Scientist: How does a small helical protein grip a surface that mixes long, charged side chains with aromatic and aliphatic ones, many of them on loops? Water competes for every polar group, and the nonpolar parts need a matching shape. That is the problem this site on a DUF2087 domain-containing protein from Lactobacillales poses for an 82-residue minibinder.

The target sequence is: MVEETIARYMRDGRFYVLPRKQKNRLEVFRYIYQHLQQYAQEFTEPELNERIKEVYEDFATMRRYLVDYKFLIRDNYGKSYQLNHQVGQAPQMEAAHELEN

The starting binder sequence is: LSPDVREFLRQIAEIVEKFKKAKTAVQVRALIVELIEVLDNTYDYAKANPGDAKAERDAEATLAILNRNFDIFKAQQERLRQ

Predicted starting complex, target first:
């Protein structure tokens, strides 16, 4: 399911680089979302960090990306993170509707 | 070789020359980013030429060169960060 773009950035089941272009970065985020999804729908920060670190060494930076791109929702107190079910399969690209012109 | 593959190989050679002069982990990271762009373009080239056995062989050879250099660059980046 996670396809050819992702394999180019991975070695031994882990990302060794993060691509620059947003299209390719979103594929990495989607892969990591799917990795997390197999464990739980909600995580404490330590649990989340450990699961991200299994595939991406700089887990703190990746956690921030996943929140910023709405793959994760952080509670108001920063105590837990939930998978955002609405964006898990694809980025929420309202751009297609907004940029049709 | 196609013009596209010749250009990819030229870009890799240029990046390798810069790598020989790089002294900091930040400099090496920037070169890894440049190498990723060639990687992406090599994959896109192969996808744009489906069923073309020569294009796929040339892309695979280019990817092998890229992968060897990624290994070298990442190892150096790690040494410089320590």
């Amino acid at each position: 399911m996670v396809e050819e773009t992702i394999a180019r950035y991975m070695r031994d089941g882990r990302f060794y680089v993060l691509p620059r272009k947003q299209k390719n970065r979103l594929e990495v985020f989607r892969y990591i979302y799917q990795h997390l999804q197999q464990y739980a729908q909600e995580f404490t920060e330590p649990e989340l960090n450990e699961r991200i670190k299994e595939v991406y060494e700089d887990f703190a930076t990746m956690r921030r990306y996943l929140v910023d791109y709405k793959f994760l929702i952080r509670d108001n107190y920063g105590k837990s993170y939930q998978l955002n079910h609405q964006v898990g399969q694809a980025p929420q690209m309202e751009a297609a509707h907004e940029l049709e012109n | 070789l196609s013009p596209d593959v010749r250009e990819f190989l030229r870009q890799i050679a240029e990046i390798v020359e810069k790598f020989k002069k790089a002294k900091t982990a930040v400099q090496v990271r920037a070169l890894i980013v440049e190498l990723i762009e060639v990687l992406d373009n090599t994959y896109d080239y192969a996808k744009a030429n489906p069923g073309d056995a020569k294009a796929e062989r040339d892309a695979e050879a280019t990817l092998a060169i890229l992968n060897r250099n990624f290994d070298i660059f990442k190892a150096q980046q790690e040494r410089l960060r320590q």

Colleague: All the structures and outcomes here are computed predictions, untested by experiment. Each trial is compared with the parent, meaning the best design so far.

Scientist: Take isoleucine 32 to lysine together with aspartate 44 to tyrosine, both in the binder's second helix. Is the predicted binding stronger, weaker or unchanged?

Colleague: Much weaker. In the parent, Ile32 only grazes the target's Val17, and Asp44 has no steady partner. The variant cannot be placed on the target with confidence, so its contacts are unknown. Both changes make the binder more positive, which may be unwelcome at a site rich in arginine and lysine, but neither can be blamed alone.

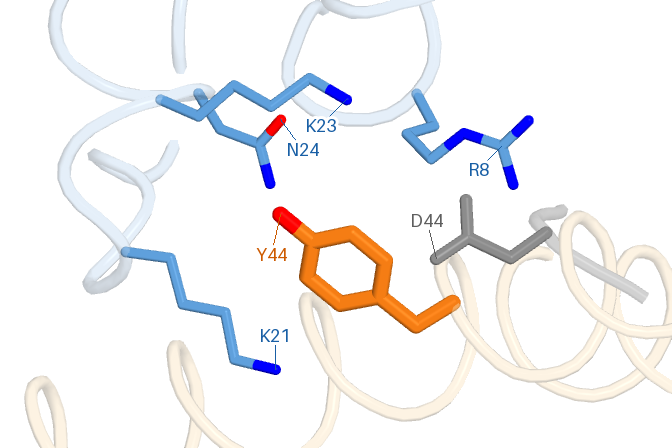
Aspartate 44 to tyrosine is shown with the old side chain in gray, the new one in orange, and target residues Arg8, Lys21, Lys23 and Asn24 in blue. These views use one predicted model apiece and draw its polar contacts as dashes; the text goes by what most predictions agree on, which may be fewer bonds.

Scientist: If we changed leucine 39 to methionine, in the same helix, would predicted binding suffer?

Colleague: Yes, it would. The binder's Leu39 rests against the target's Arg8, whose side chain offers a hydrocarbon stretch as well as a charge. Methionine is also nonpolar, yet no reliable binding arrangement emerges. Perhaps its flexible, unbranched chain is a poor substitute for leucine's shape.

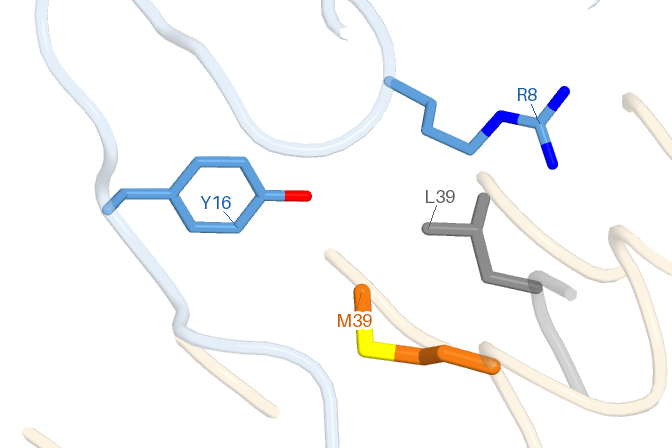
Leucine 39 to methionine is shown with target residues Arg8 and Tyr16.

Scientist: Is modelled binding diminished with leucine 39 to tyrosine plus aspartate 40 to methionine?

Colleague: Yes, greatly. The parent's Asp40 forms a salt bridge with the target's Arg8, hydrogen bonds to its Tyr9 and Asn24, and also lies against Tyr9. Methionine cannot reproduce that polar network, and tyrosine puts a bulky ring where leucine meets Arg8. Either could be responsible, and the variant's position on the target is uncertain.

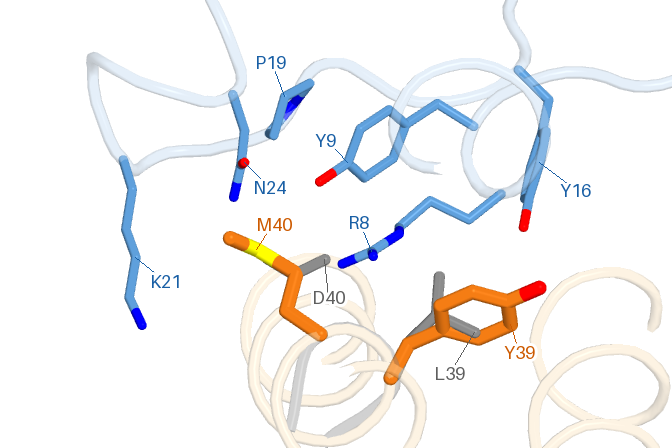
Leucine 39 to tyrosine and aspartate 40 to methionine are overlaid on the parent's pose, near target residues including Arg8, Tyr9 and Asn24.

Scientist: Sort glutamate 37 to aspartate, also in the second helix: stronger binder, weaker binder or no change?

Colleague: Essentially no change is predicted, so the parent stays. Both side chains form a salt bridge with the target's Arg20. That long arginine sits on a loop and can presumably reach an acid that is one carbon shorter.

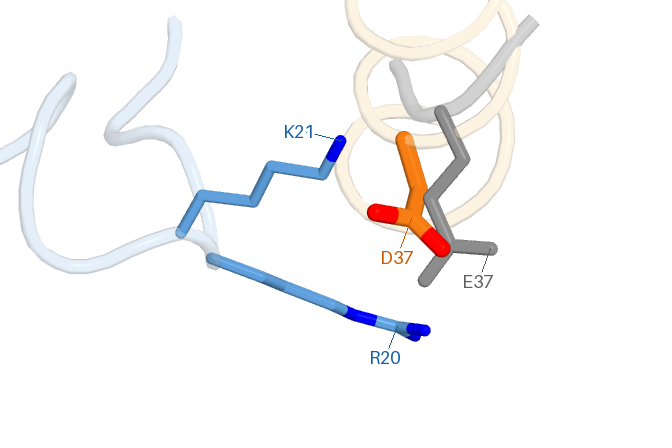
Glutamate 37 to aspartate is shown with target residues Arg20 and Lys21.

Scientist: Would binding suffer with aspartate 40 to glutamine alone?

Colleague: Yes, it is predicted to suffer badly, and no dependable complex emerges. Glutamine can still make hydrogen bonds, but it is longer and neutral. I infer that the target's Arg8, Tyr9 and Asn24 need aspartate's charge, its short reach, or both.

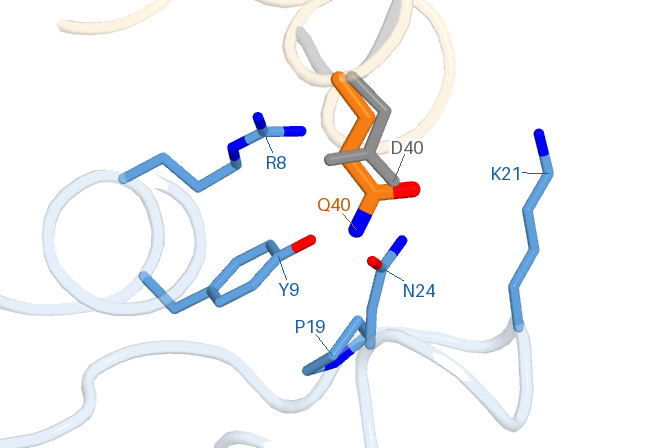
Aspartate 40 to glutamine is overlaid on the parent's pose, near target residues including Arg8, Tyr9 and Asn24.

Scientist: Is binding diminished in the leucine 39 to aspartate variant?

Colleague: Yes, sharply, in the prediction. An acid beside the target's Arg8 might seem attractive, but the variant has no trustworthy placement. Aspartate gives up leucine's nonpolar surface, is costly to remove from water and favors helices less. Taken with methionine, this suggests that both shape and nonpolar character matter here.

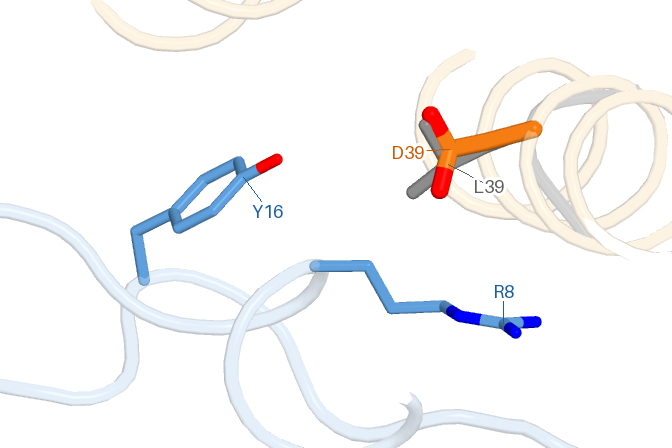
Leucine 39 to aspartate is overlaid on the parent's pose, with target residues Arg8 and Tyr16.

Scientist: In the binder's third helix, take phenylalanine 70 to tyrosine with aspartate 71 to tyrosine. Stronger, weaker or no change?

Colleague: Much weaker, as computed. The parent's Phe70 leans on the target's Tyr16, and its Asp71 pairs with the target's Arg11. One change adds a hydroxyl to a nonpolar contact, and the other removes the charge behind a salt bridge. The resulting complex is too uncertain to read, and the two effects cannot be separated.

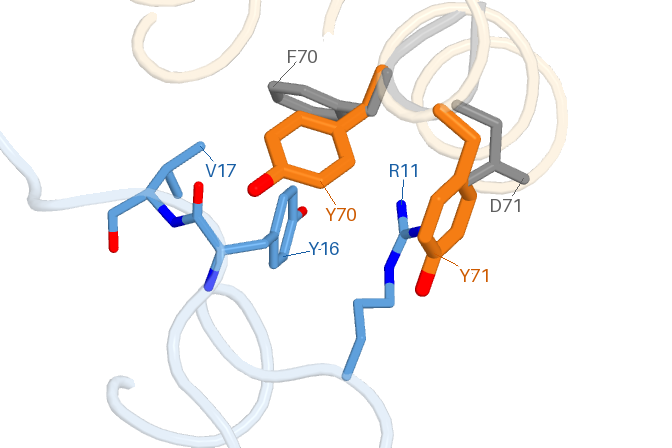
Phenylalanine 70 to tyrosine and aspartate 71 to tyrosine are overlaid on the parent's pose, with target residues Arg11, Tyr16 and Val17.

Scientist: If we changed alanine 61 to glutamate, in that helix too, would binding suffer?

Colleague: Yes, it is expected to. The binder's Ala61 has no consistent contact with the target, and the variant cannot be positioned reliably, so contacts do not explain the loss. The starting design remains the parent.

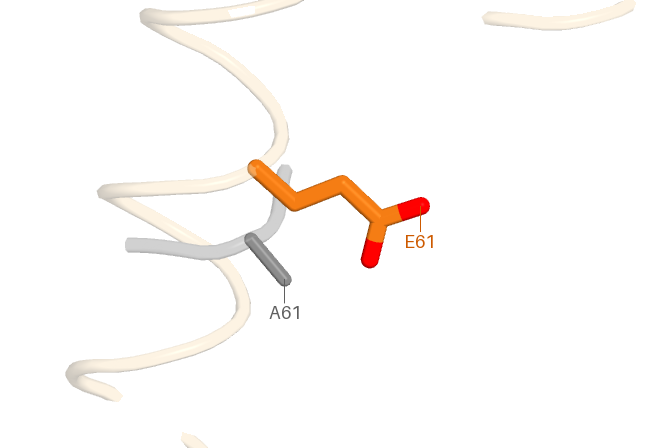
Alanine 61 to glutamate is overlaid on the parent's pose, with no target residue close enough to draw.

Scientist: Is binding diminished with isoleucine 36 to valine, in the second helix, plus phenylalanine 70 to isoleucine?

Colleague: No, predicted binding is greatly enhanced, and this becomes the parent. Where Ile36 touches the target's Val17, the smaller Val36 touches both Val17 and Tyr9. Ile70 keeps the contact with the target's Tyr16. Elsewhere, the binder's Asp44 gains a salt bridge to Arg8 and its Asn67 a hydrogen bond to Tyr16, while its Leu39 and Lys74 lose their packing against Arg8 and Tyr16, respectively. Smaller nonpolar side chains may let the helices settle better, but the credit belongs to the pair.

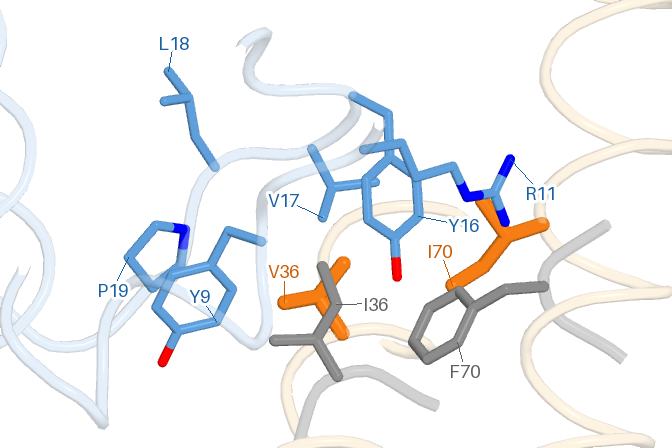
Isoleucine 36 to valine and phenylalanine 70 to isoleucine are shown with target residues including Tyr9, Tyr16 and Val17.

Scientist: How would you sort asparagine 41 to aspartate, in the second helix: stronger, weaker or unchanged?

Colleague: Stronger, by prediction, and the change is carried forward. Asn41 only brushes the target's Lys21, whereas the similarly sized Asp41 forms a salt bridge with it. The binder also shifts, bringing its Ile32 and Val36 against the target's Tyr16 and its Lys74 against Arg11. It loses the bridge from Asp44 to Arg8 and the hydrogen bonds from Asn67 and Lys74 to Tyr16. The gain could reflect the new charge pair, the shift, or both.

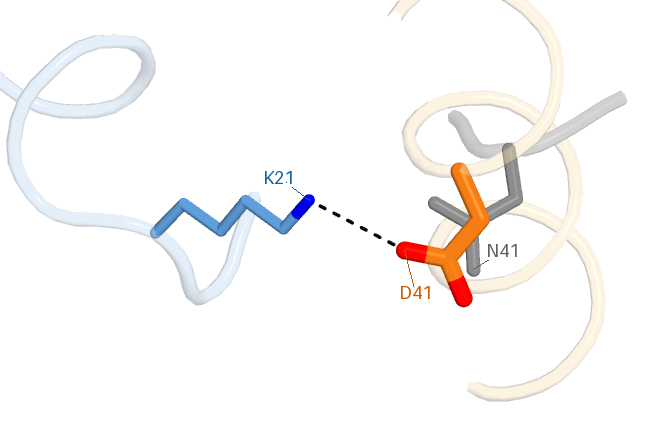
Asparagine 41 to aspartate is shown with target residue Lys21.

Scientist: Would binding suffer if we changed leucine 39 to alanine?

Colleague: Yes, modelled binding suffers. In this parent Leu39 does lie against the target's Arg8, and alanine hardly reaches it. The binder's Arg81 also loses a salt bridge with the target's Glu57. New hydrogen bonds, from binder Arg29 to the backbone of target Tyr16 and from binder Tyr43 to target Thr5, apparently fail to compensate. Again, leucine's fit seems to matter.

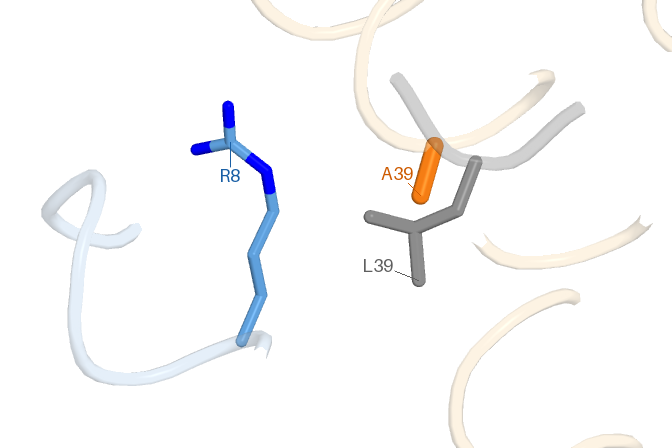
Leucine 39 to alanine is shown with target residue Arg8.

Scientist: Is binding diminished by glutamate 56 to glutamine, in the third helix?

Colleague: No, it is predicted to be enhanced, giving a new parent. Glu56 has no stable partner on the target, but Gln56 nestles against the target's Met1 and hydrogen bonds to the backbone of Val2. An amide can donate hydrogen bonds and sheds water more easily than a carboxylate, which may suit this end of the target chain. The target's Glu4 also gains a salt bridge with the binder's Lys47, though it now lies near the like-charged binder residue Asp40.

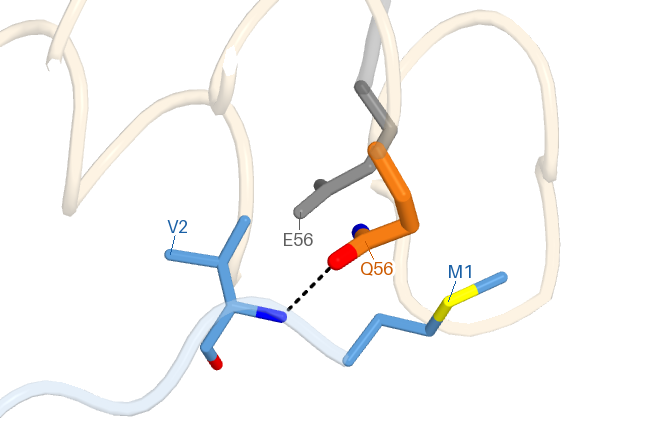
Glutamate 56 to glutamine is shown with target residues Met1 and Val2.

Scientist: Now sort the reversal, aspartate 41 to asparagine. Stronger, weaker or no change?

Colleague: About no change in predicted binding, so the parent keeps Asp41. The salt bridge with the target's Lys21 gives way to a faint touch, so it seems dispensable in this background. The contacts do not explain why aspartate helps the earlier parent yet matters so little here.

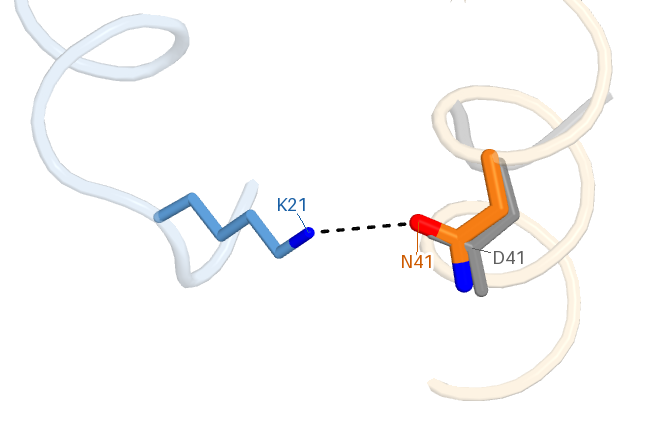
Aspartate 41 to asparagine is shown with target residue Lys21.

Scientist: If we changed asparagine 67 to phenylalanine and lysine 74 to leucine, both in the third helix, would binding suffer?

Colleague: No, it is expected to hold roughly steady, and the parent stays. Position 67 trades a hydrogen bond to the target's Arg11 for packing against Arg8. Leu74 keeps lysine's contact with the target's Tyr16 but not with Arg11. The binder's Asp40 loses its bridge to Arg8, but also escapes the nearby charge of the target's Glu4. Gains and losses may cancel.

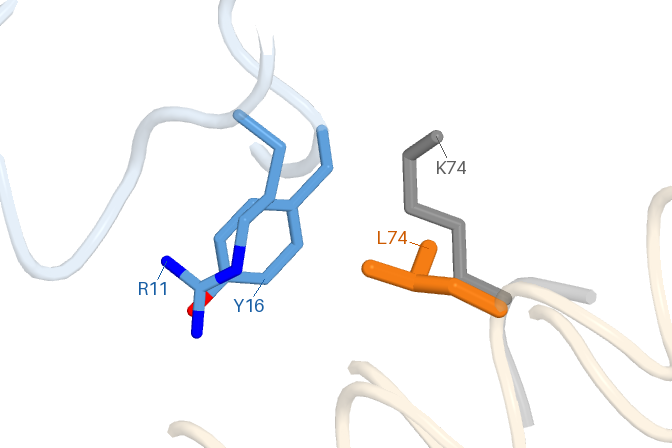
Lysine 74 to leucine is shown with target residues Arg11 and Tyr16.

Scientist: Is binding diminished with arginine 68 to lysine, in the same helix?

Colleague: No, computed binding is about the same, and the change is not kept. Neither side chain engages the target consistently, and both are positive, so the interface probably feels little difference.

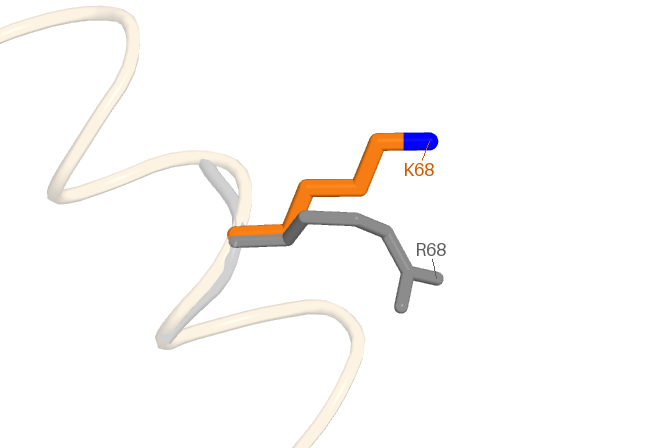
Arginine 68 to lysine is shown with no target residue close enough to draw.

Scientist: Where does isoleucine 70 to valine with aspartate 71 to lysine fall: stronger, weaker or unchanged?

Colleague: Much weaker, in the prediction. Val70 still meets the target's Tyr16, but Lys71 scarcely touches Arg11, with which aspartate forms a salt bridge. The binder's Tyr43 also leaves the target's Val2 and Glu4. Its Asp44 gains a bridge to the target's Lys21 and its Asp40 is no longer near Glu4, without rescuing the design. Charge reversal is the likely culprit, though valine's share is not isolated.

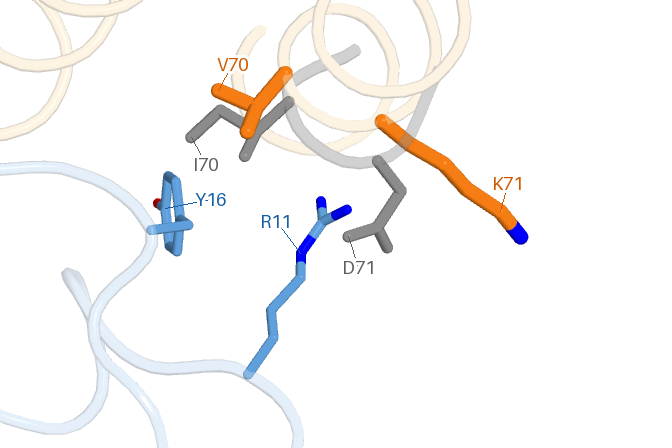
Isoleucine 70 to valine and aspartate 71 to lysine are shown with target residues Arg11 and Tyr16.

Scientist: Which design comes out best overall?

Colleague: The one combining isoleucine 36 to valine, phenylalanine 70 to isoleucine, asparagine 41 to aspartate and glutamate 56 to glutamine. It is predicted to bind far better than the start, with a confidently modelled interface.

Its sequence is: LSPDVREFLRQIAEIVEKFKKAKTAVQVRALIVELVEVLDDTYDYAKANPGDAKAQRDAEATLAILNRNIDIFKAQQERLRQ

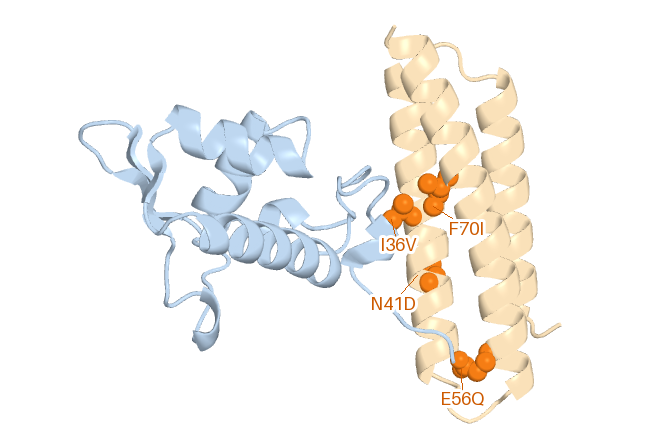
The whole final complex is shown with the target in pale blue, the binder in pale orange, and side chains that differ from the start as orange spheres.

Scientist: So what does this target want from a binder?

Colleague: The predictions favor compact nonpolar side chains against the target's Tyr9, Tyr16 and Val17, supplied by the binder's Val36 and Ile70 with Ile32 alongside. They favor leucine at binder position 39 against Arg8, and aspartate at 40 facing Arg8, Tyr9 and Asn24. Acids at binder positions 37, 41 and 71 meet the target's Arg20, Lys21 and Arg11, although either acid serves at 37 and asparagine can stand in at 41 in the best design. The binder's Tyr43 and a neutral amide at 56 cover the start of the target chain.

The predictions argue against replacing Leu39 or Asp40, or putting glutamate at 61. With the caution that paired changes require, they also argue against removing the acid at 71, or combining lysine at 32 with tyrosine at 44.